A lone tryptophan, the only one in the target, sits on a helix among acidic side chains, offering a greasy, aromatic patch in a negatively charged neighborhood. The target is a DUF2202 domain-containing protein from Thermococcaceae, and the binder is a nanobody. All structures and binding effects described here were computed, not measured in a laboratory.

Target sequence: MDMVLQLIEKYNLTDPVEGKGIGEFSNPEIQALYNQLVARGEESEIEALKVGALIEEIDIKDLEEWLSKVDNEDIKIVFENLMEGSKNHLRAFTKVLANNYGVKYSPQVLSEEEYQSIVGN

Starting nanobody, the first template: QVQLQESGGGLVQAGGSLRLSCAVSGSGFVVISTDWYRQAPGKQRELVASLFLQDRTEYADSVKGRFTITRDNAKNTVYLQMNSLKPEDTAVYYCHALAIGRLLSKELYNYWGQGTQVTVSS

A model of the two together, with the target as the first chain:
Amino acid sequence: MDMVLQLIEKYNLTDPVEGKGIGEFSNPEIQALYNQLVARGEESEIEALKVGALIEEIDIKDLEEWLSKVDNEDIKIVFENLMEGSKNHLRAFTKVLANNYGVKYSPQVLSEEEYQSIVGN
Amino acid sequence: QVQLQESGGGLVQAGGSLRLSCAVSGSGFVVISTDWYRQAPGKQRELVASLFLQDRTEYADSVKGRFTITRDNAKNTVYLQMNSLKPEDTAVYYCHALAIGRLLSKELYNYWGQGTQVTVSS
């Protein structure tokens, strides 16, 4: 129970890309990370999108590891839903990079195979 | 935890070159940027060079064209190649990493090396 609450706080179920502008996150720790990285990296919309994609890669990788450790089926469903949301966000960030800026994102955390299985669909 | 180990400092004549290395070790993190700072006696620590996502680099104006930051992912090491060194480059050089912890430690962390002395003689 304690672990599920901590993960929900970290990954925020209410942070879908479709409902947010570029660089808006519901989780305050993630928002602070984003703001610091953009400020340090000399802000541009492209760099902001790359930061967003990186955050979703990290979330996906963390959730994969948590799913391998969890043996409660109700909790697994919660983690699977969180992970699907992060995959949708990754697809959205990389699509905007490609379509609006002609930028091909390369995975930093996920393996190339994992990344292609997510964004290639 | 992350540990940063600098090497490559020393004494060099003006006009000479040095290459600093920063070996990144530890687990449970994802490195977001790696930076070199320097601090001369009686001065504030200043940013010298940064390596960001997808190898984007930035340099302080005072070192542009002379210093180059690069990465060897296989060795988990970042380098600062310093050419055409001047006496004003004399300082302790620090490696800095901005990283995200994994799993329950998902927070933003700043890690610092212990520094390596660079002395440029005239």

Numbering runs sequentially along each chain. The tryptophan is Trp66, with Asp62 and Glu65 beside it. Nearby helices add a greasy strip (Leu33, Leu37, Val51, Leu54, Ile55, Ile58), more acids (Glu29, Glu43, Glu47, Asp59) and a few bases (Lys10, Arg40, Lys50). In the starting model, the binder's CDR3 covered Trp66 and the neighboring acids, CDR2 lay near Glu47 and Lys50, and Val30 of CDR1 touched Ile58 and Val109.

## Mutant 1: positions 52, 56 and 108

The swaps were phenylalanine 52 to valine, arginine 56 to lysine and leucine 108 to tyrosine. This mutant was predicted to bind the target less tightly than the template, which stayed in place. In the template, binder Phe52 only grazed the target's Arg40, Arg56 paired with Glu47, and Leu108 packed against Leu33 and Gln36. The mutant's pose was too uncertain to read, so the contacts cannot say which swap did the harm.

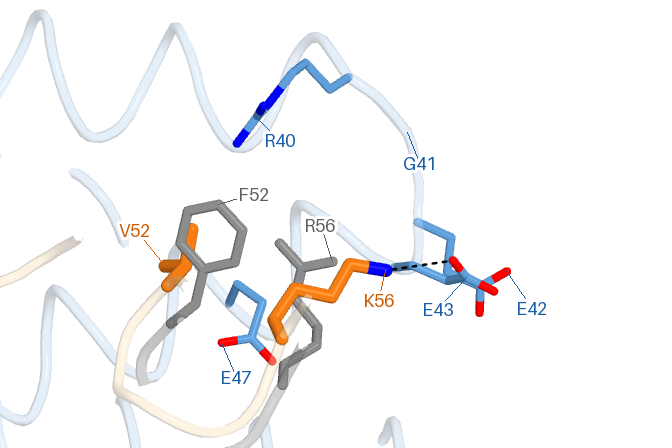
Arginine 56 to lysine and phenylalanine 52 to valine near the target's Arg40, Glu43 and Glu47, with the old side chains gray, the new ones orange and the target's residues blue. Here and below, any dashes link polar atoms that lie close in one sampled model; some don't hold up in repeat predictions, and the text doesn't count them.

## Mutant 2: position 98

Versus the template, leucine 98 to serine was predicted to bind worse, and it was not carried forward. Leu98, at the start of CDR3, had made only light contact with the target's Leu37 and Arg40. Serine is smaller and more polar, which probably suits a spot beside a leucine less well. The model gave no reliable pose to confirm this.

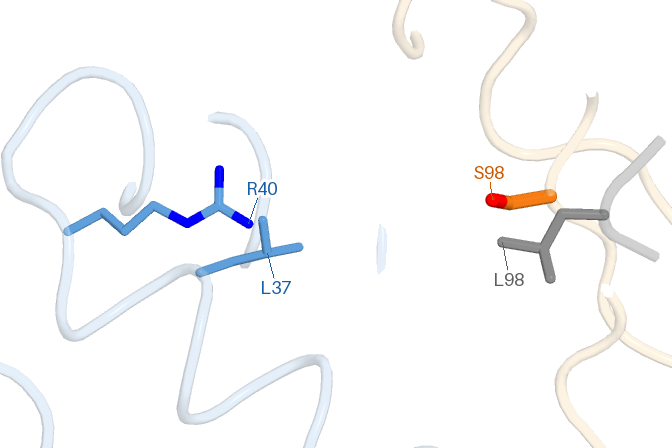
Leucine 98 to serine, shown with the target's Leu37 and Arg40.

## Mutant 3: position 107

Glutamate 107 to aspartate, binder against the target: a predicted improvement on the template, so it became the new one. Glu107 in CDR3 had sat near the target's Glu29, acid facing acid. Asp107 was still close to Glu29, but it now formed a salt bridge with Lys10 and a hydrogen bond to Asn27. Pairing with a base likely helped, even though the binder's Lys106 lost its salt bridge with Asp62.

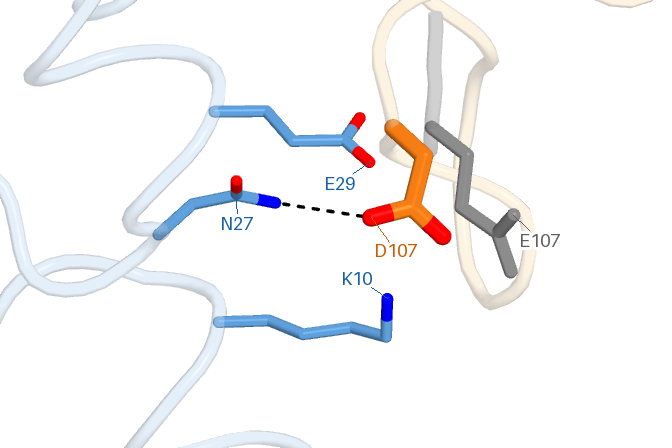
Glutamate 107 to aspartate, shown with the target's Lys10, Asn27 and Glu29.

## Mutant 4: position 106

As a result of lysine 106 to leucine, predicted affinity decreased sharply, and the template was kept. Lys106 in CDR3 had paired with the target's Asp59, packed against Lys10 and Tyr11, and hydrogen-bonded to the backbone of Lys10. Leucine has no charge to offer Asp59, a plausible reason for the loss in this template. The mutant's own pose was unclear.

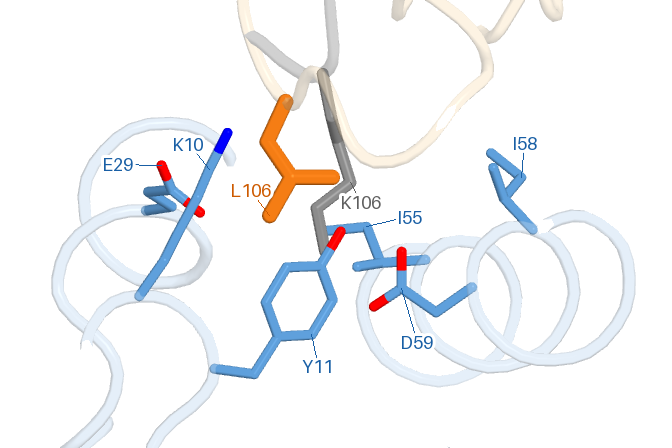
Lysine 106 to leucine, shown with the target's Lys10, Tyr11 and Asp59 among the residues drawn.

## Mutant 5: position 54

The glutamine 54 to leucine mutant was expected to bind the target far less tightly than the template, which remained unchanged. In CDR2, Gln54 had packed against the target's Lys50, and its side chain had hydrogen-bonded to the backbone of Lys104. Leucine is similar in size but cannot make that hydrogen bond, which may explain the drop. No dependable pose was available to check it.

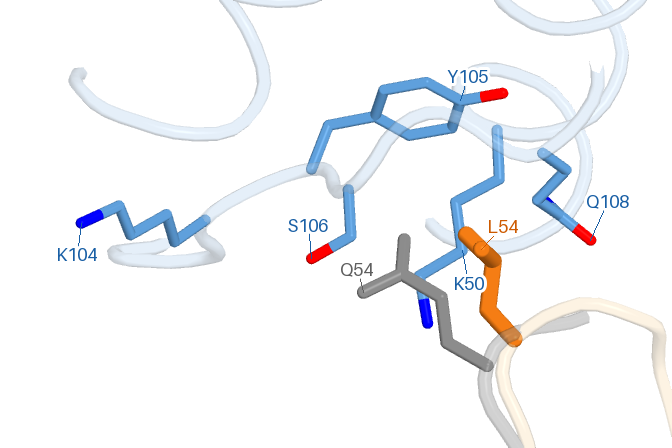
Glutamine 54 to leucine, laid onto the earlier design's pose, with the target's Lys50, Lys104 and Gln108 among the residues drawn.

## Mutant 6: position 56

Versus the template, arginine 56 to tyrosine was predicted to bind better, and it became the new template. Arg56 in CDR2 had formed salt bridges with the target's Glu43 and Glu47. Tyr56 gave up those charges and packed across Glu43, Ser44 and Glu47. Its broad aromatic ring probably made up for the lost pairing. Around it, binder Phe52 now packed on Leu37 and Val51. Gln54 lost its hydrogen bond to Lys104 but packed on Gln108, so that bond was not indispensable.

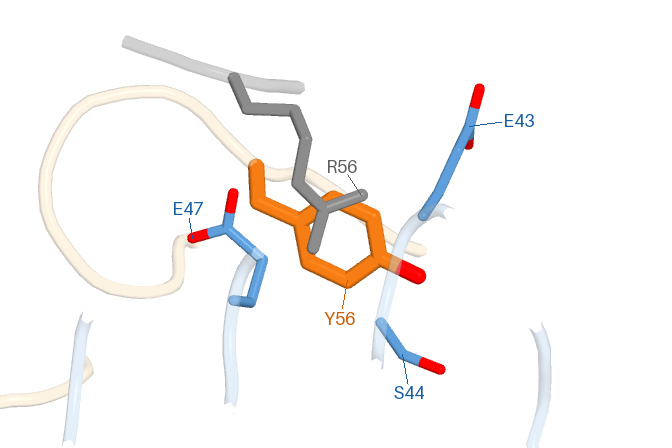
Arginine 56 to tyrosine, shown with the target's Glu43, Ser44 and Glu47.

## Mutant 7: position 52

Phenylalanine 52 to glutamate, binder against the target: a large predicted regression from the template, which stayed. Phe52 in CDR2 had packed into the target's Leu33, Leu37, Glu47 and Val51. Glu52 kept only Glu47, another acid. Putting a negative charge there in place of a greasy ring likely cost both packing and charge balance. A new backbone hydrogen bond from the binder's Leu53 to Glu47 did not rescue it.

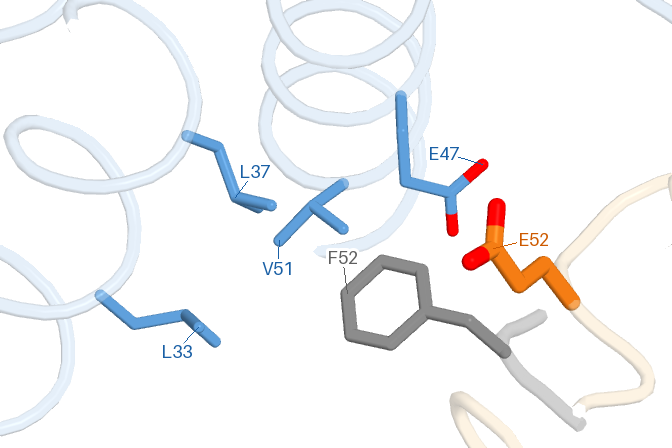
Phenylalanine 52 to glutamate, shown with the target's Leu33, Leu37, Glu47 and Val51.

## Mutant 8: positions 32, 101 and 102

The swaps were isoleucine 32 to valine, glycine 101 to alanine and arginine 102 to asparagine. As a result, predicted affinity decreased, and the template was retained. Ile32 and Gly101 had made only light contacts, whereas Arg102 in CDR3 had paired with the target's Asp62 and Glu65. Asn102 made no lasting contact. Losing that positive charge is a likely contributor, but the three swaps came together, and binder Ile100 also lost its packing on Ile55 and Ile58.

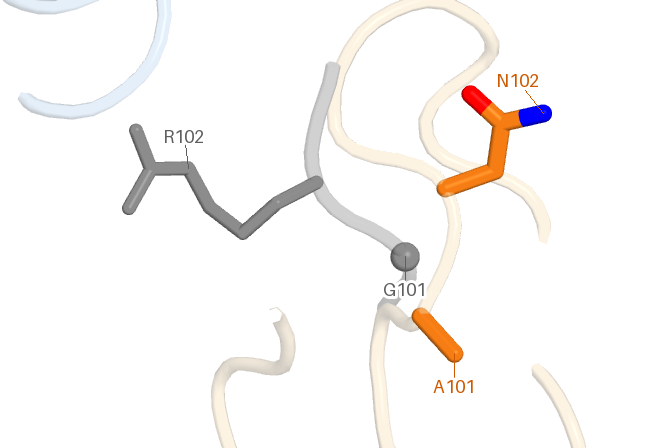
Arginine 102 to asparagine and glycine 101 to alanine, with the old binder laid onto the new pose and no target residue close enough to be drawn.

## Mutant 9: positions 57, 106 and 107

The swaps were threonine 57 to proline, lysine 106 to arginine and aspartate 107 to glutamate. This mutant was predicted to bind the target less tightly than the template, which did not change. Position 57 touched nothing on the target before or after. Lys106 had packed on Leu13; Arg106 gained salt bridges with Asp59 and Asp62. Asp107, by now only lightly touching Asn27, gave way to a glutamate close to the target's Glu29. That repulsion may have mattered, but the swaps cannot be separated.

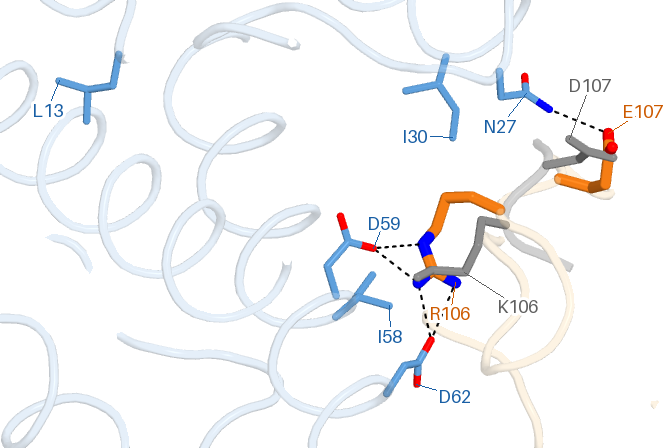
Lysine 106 to arginine and aspartate 107 to glutamate, shown with the target's Leu13, Asn27, Asp59 and Asp62 among the residues drawn.

## Mutant 10: position 30

Versus the template, valine 30 to serine was predicted to bind far worse, and it was set aside. Val30 in CDR1 had packed against the target's Leu54, Ile58 and Val109. Ser30 stayed near all three but touched them only lightly. A small polar side chain probably fills this greasy pocket poorly.

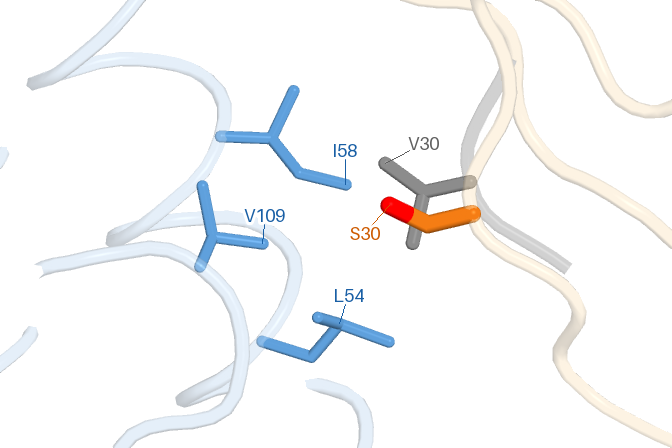
Valine 30 to serine, shown with the target's Leu54, Ile58 and Val109.

## Mutant 11: position 102

Arginine 102 to tyrosine, binder against the target: a large predicted regression from the template, which was kept. The salt bridges to the target's Asp62 and Glu65 vanished. Tyr102 packed instead on Ile58 and Val109, while the binder's Val30 lost its packing on Val109. Tyrosine carries no positive charge to answer the two acids, which is the likeliest reason.

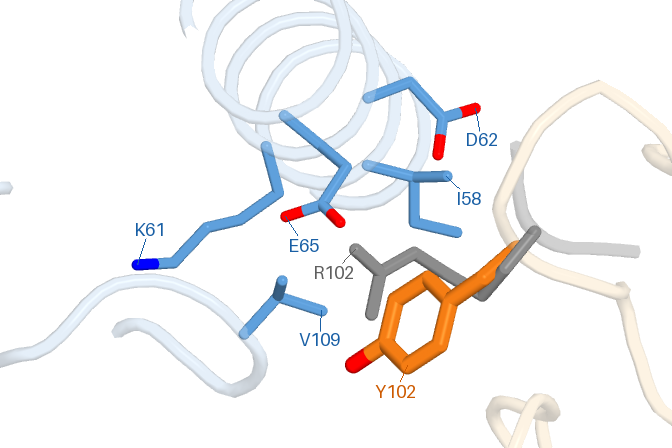
Arginine 102 to tyrosine, shown with the target's Ile58, Asp62, Glu65 and Val109 among the residues drawn.

## Mutant 12: positions 53, 100 and 104

The swaps were leucine 53 to isoleucine, isoleucine 100 to valine and leucine 104 to isoleucine. As a result, predicted affinity decreased sharply, and the template stood. Residue 53 in CDR2 moved from the target's Lys50 and Val51 to Leu54. Val100 kept its packing on Ile55 and Ile58, while Ile104 only grazed Trp66, where Leu104 had packed. All three swaps stayed greasy, so shape rather than polarity may be to blame, though no single swap can be singled out.

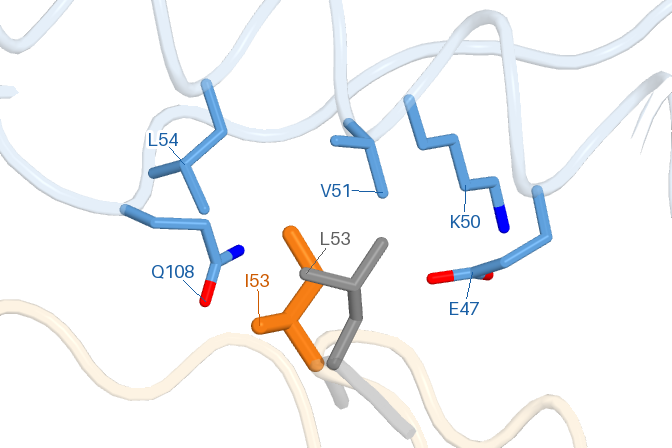
Leucine 53 to isoleucine, shown with the target's Lys50, Val51 and Leu54 among the residues drawn.

## Mutant 13: position 56

The tyrosine 56 to histidine mutant was expected to bind the target less tightly than the template, which held its place. His56 still packed on the target's Glu43 and Glu47 but lost Ser44. Its smaller ring probably covers less surface. Elsewhere, binder Asp55 gained a salt bridge with Lys50, while Ile100 lost its packing on Ile55 and Ile58.

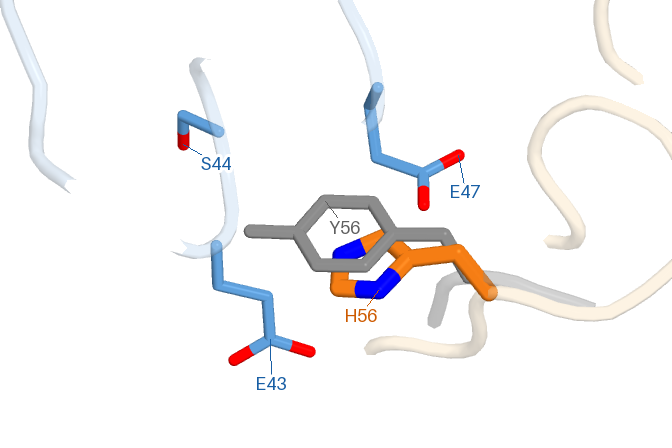
Tyrosine 56 to histidine, shown with the target's Glu43, Ser44 and Glu47.

## Mutant 14: position 106

Versus the template, lysine 106 to arginine was predicted to bind about equally well, so the template was not replaced. Lys106 had packed on the target's Leu13. Arg106 formed salt bridges with Asp59 and Asp62 but also crowded Lys10, another base. Attraction and repulsion may have roughly cancelled.

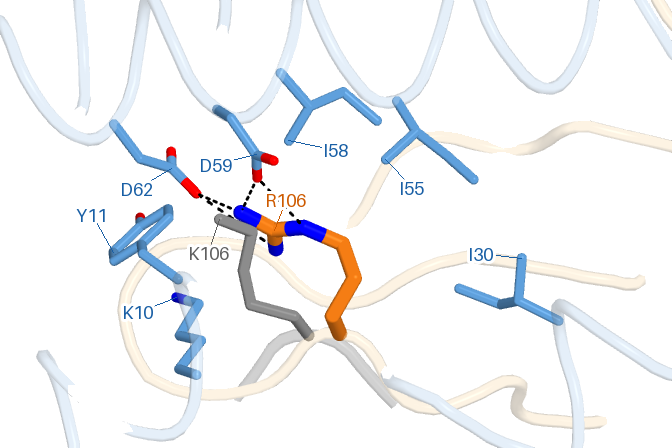
Lysine 106 to arginine, shown with the target's Lys10, Asp59 and Asp62 among the residues drawn.

## Mutant 15: position 103

Leucine 103 to isoleucine, binder against the target: a predicted regression from the template, which remained. Leu103 in CDR3 had packed on the target's Asp62, Glu65 and Trp66, with its backbone hydrogen-bonded to Asp62. Ile103 touched the same residues only faintly and lost that bond. Since both side chains are greasy, the different branching is the probable cause.

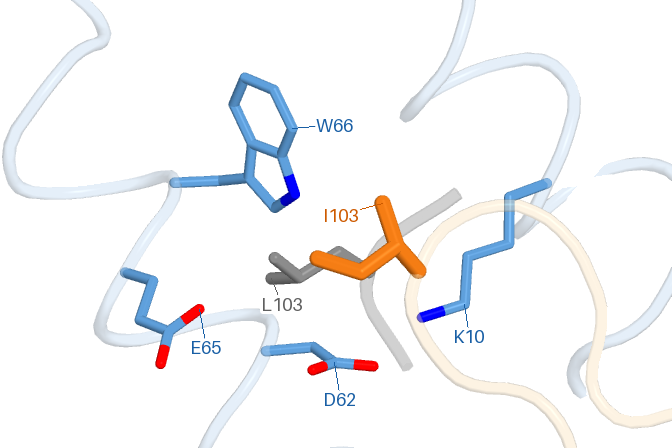
Leucine 103 to isoleucine, shown with the target's Lys10, Asp62, Glu65 and Trp66.

## Mutant 16: position 106

As a result of lysine 106 to serine, predicted affinity roughly held, and the template was left as it was. Ser106 packed on the target's Lys10 instead of Leu13. In this template Lys106 had no salt bridge to lose, which may be why so different a side chain cost little.

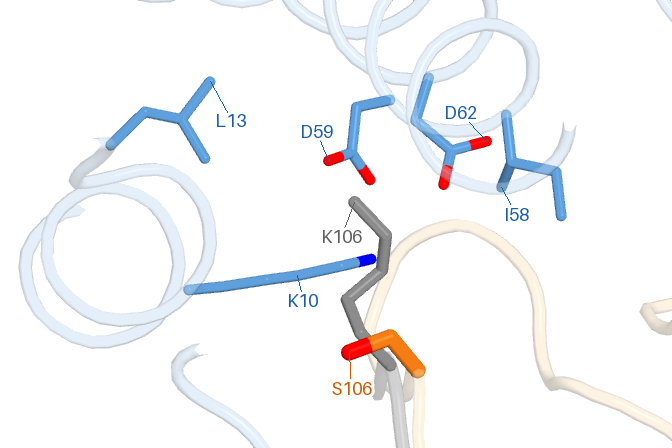
Lysine 106 to serine, shown with the target's Lys10, Leu13 and Asp59 among the residues drawn.

## Mutant 17: positions 105, 106 and 107

The swaps were serine 105 to glycine, lysine 106 to leucine and aspartate 107 to glutamate. This mutant was predicted to bind the target more tightly than the template, and it became the new one. Gly105 made a backbone hydrogen bond to the target's Tyr11. Leu106 packed among Tyr11, Ile55, Ile58 and Asp59. Glu107 paired with Lys10 and hydrogen-bonded to Asn27. The gain probably reflects this added packing and pairing, but it belongs to the trio: leucine 106 alone had fared badly in an earlier template.

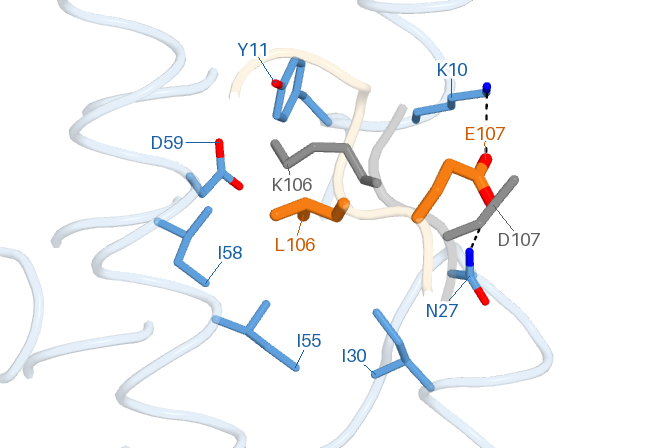
Lysine 106 to leucine and aspartate 107 to glutamate, shown with the target's Lys10, Tyr11, Asn27 and Ile58 among the residues drawn.

## Mutant 18: positions 101, 102 and 105

The swaps were glycine 101 to arginine, arginine 102 to lysine and glycine 105 to tryptophan. Versus the template, this mutant was predicted to bind far worse, and it was not adopted. Lys102 kept a salt bridge with the target's Asp62 but traded Glu65 for Asp59 and came close to Lys10. Trp105 packed on Lys10 and Thr14, and the backbone bond to Tyr11 was gone. The binder's Leu103 also lost its contacts with Asp62. Bulky tryptophan may have disturbed the loop, but the swaps were not tested apart.

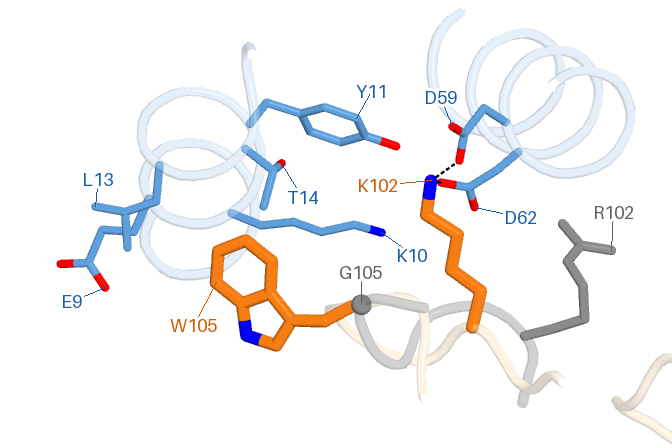
Arginine 102 to lysine and glycine 105 to tryptophan, with the old binder laid onto the new pose and the target's Lys10, Thr14, Asp59 and Asp62 among the residues drawn.

## The best design and its lessons

The best design overall was the mutant with glycine 105, leucine 106 and glutamate 107, built on tyrosine 56. It was predicted to bind far better than the starting nanobody.

Final sequence: QVQLQESGGGLVQAGGSLRLSCAVSGSGFVVISTDWYRQAPGKQRELVASLFLQDYTEYADSVKGRFTITRDNAKNTVYLQMNSLKPEDTAVYYCHALAIGRLLGLELYNYWGQGTQVTVSS

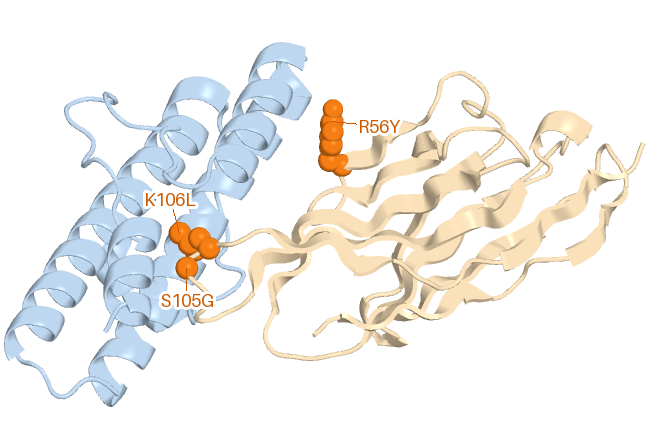
The whole final complex, with the target pale blue, the binder pale orange and the side chains that differ from the start shown as orange spheres.

The predictions favor a binder that matches greasy to greasy and charge to opposite charge. Valine 30 and phenylalanine 52 serve the target's greasy strip; serine at 30 and glutamate at 52 were both costly. Leucine 103 suits the patch around Trp66, where even isoleucine lost ground. Arginine 102 answers Asp62 and Glu65: tyrosine failed there alone, and asparagine and lysine failed in groups.

At 56, tyrosine was favored over arginine and histidine beside Glu43, Ser44 and Glu47. At 54, glutamine was favored over leucine, though its hydrogen bond to Lys104 proved dispensable. At 107, an acid looks best when it reaches Lys10 rather than merely facing Glu29.

Position 106 depends on its surroundings. Arginine and serine changed little, while leucine failed in one template and succeeded alongside glycine 105 and glutamate 107. Glycine 105 was tested only in company, so its own value is unproven. The predictions advise against placing acid beside Glu47 at position 52, removing the positive charge at 102, or assuming that one greasy side chain can stand in for another.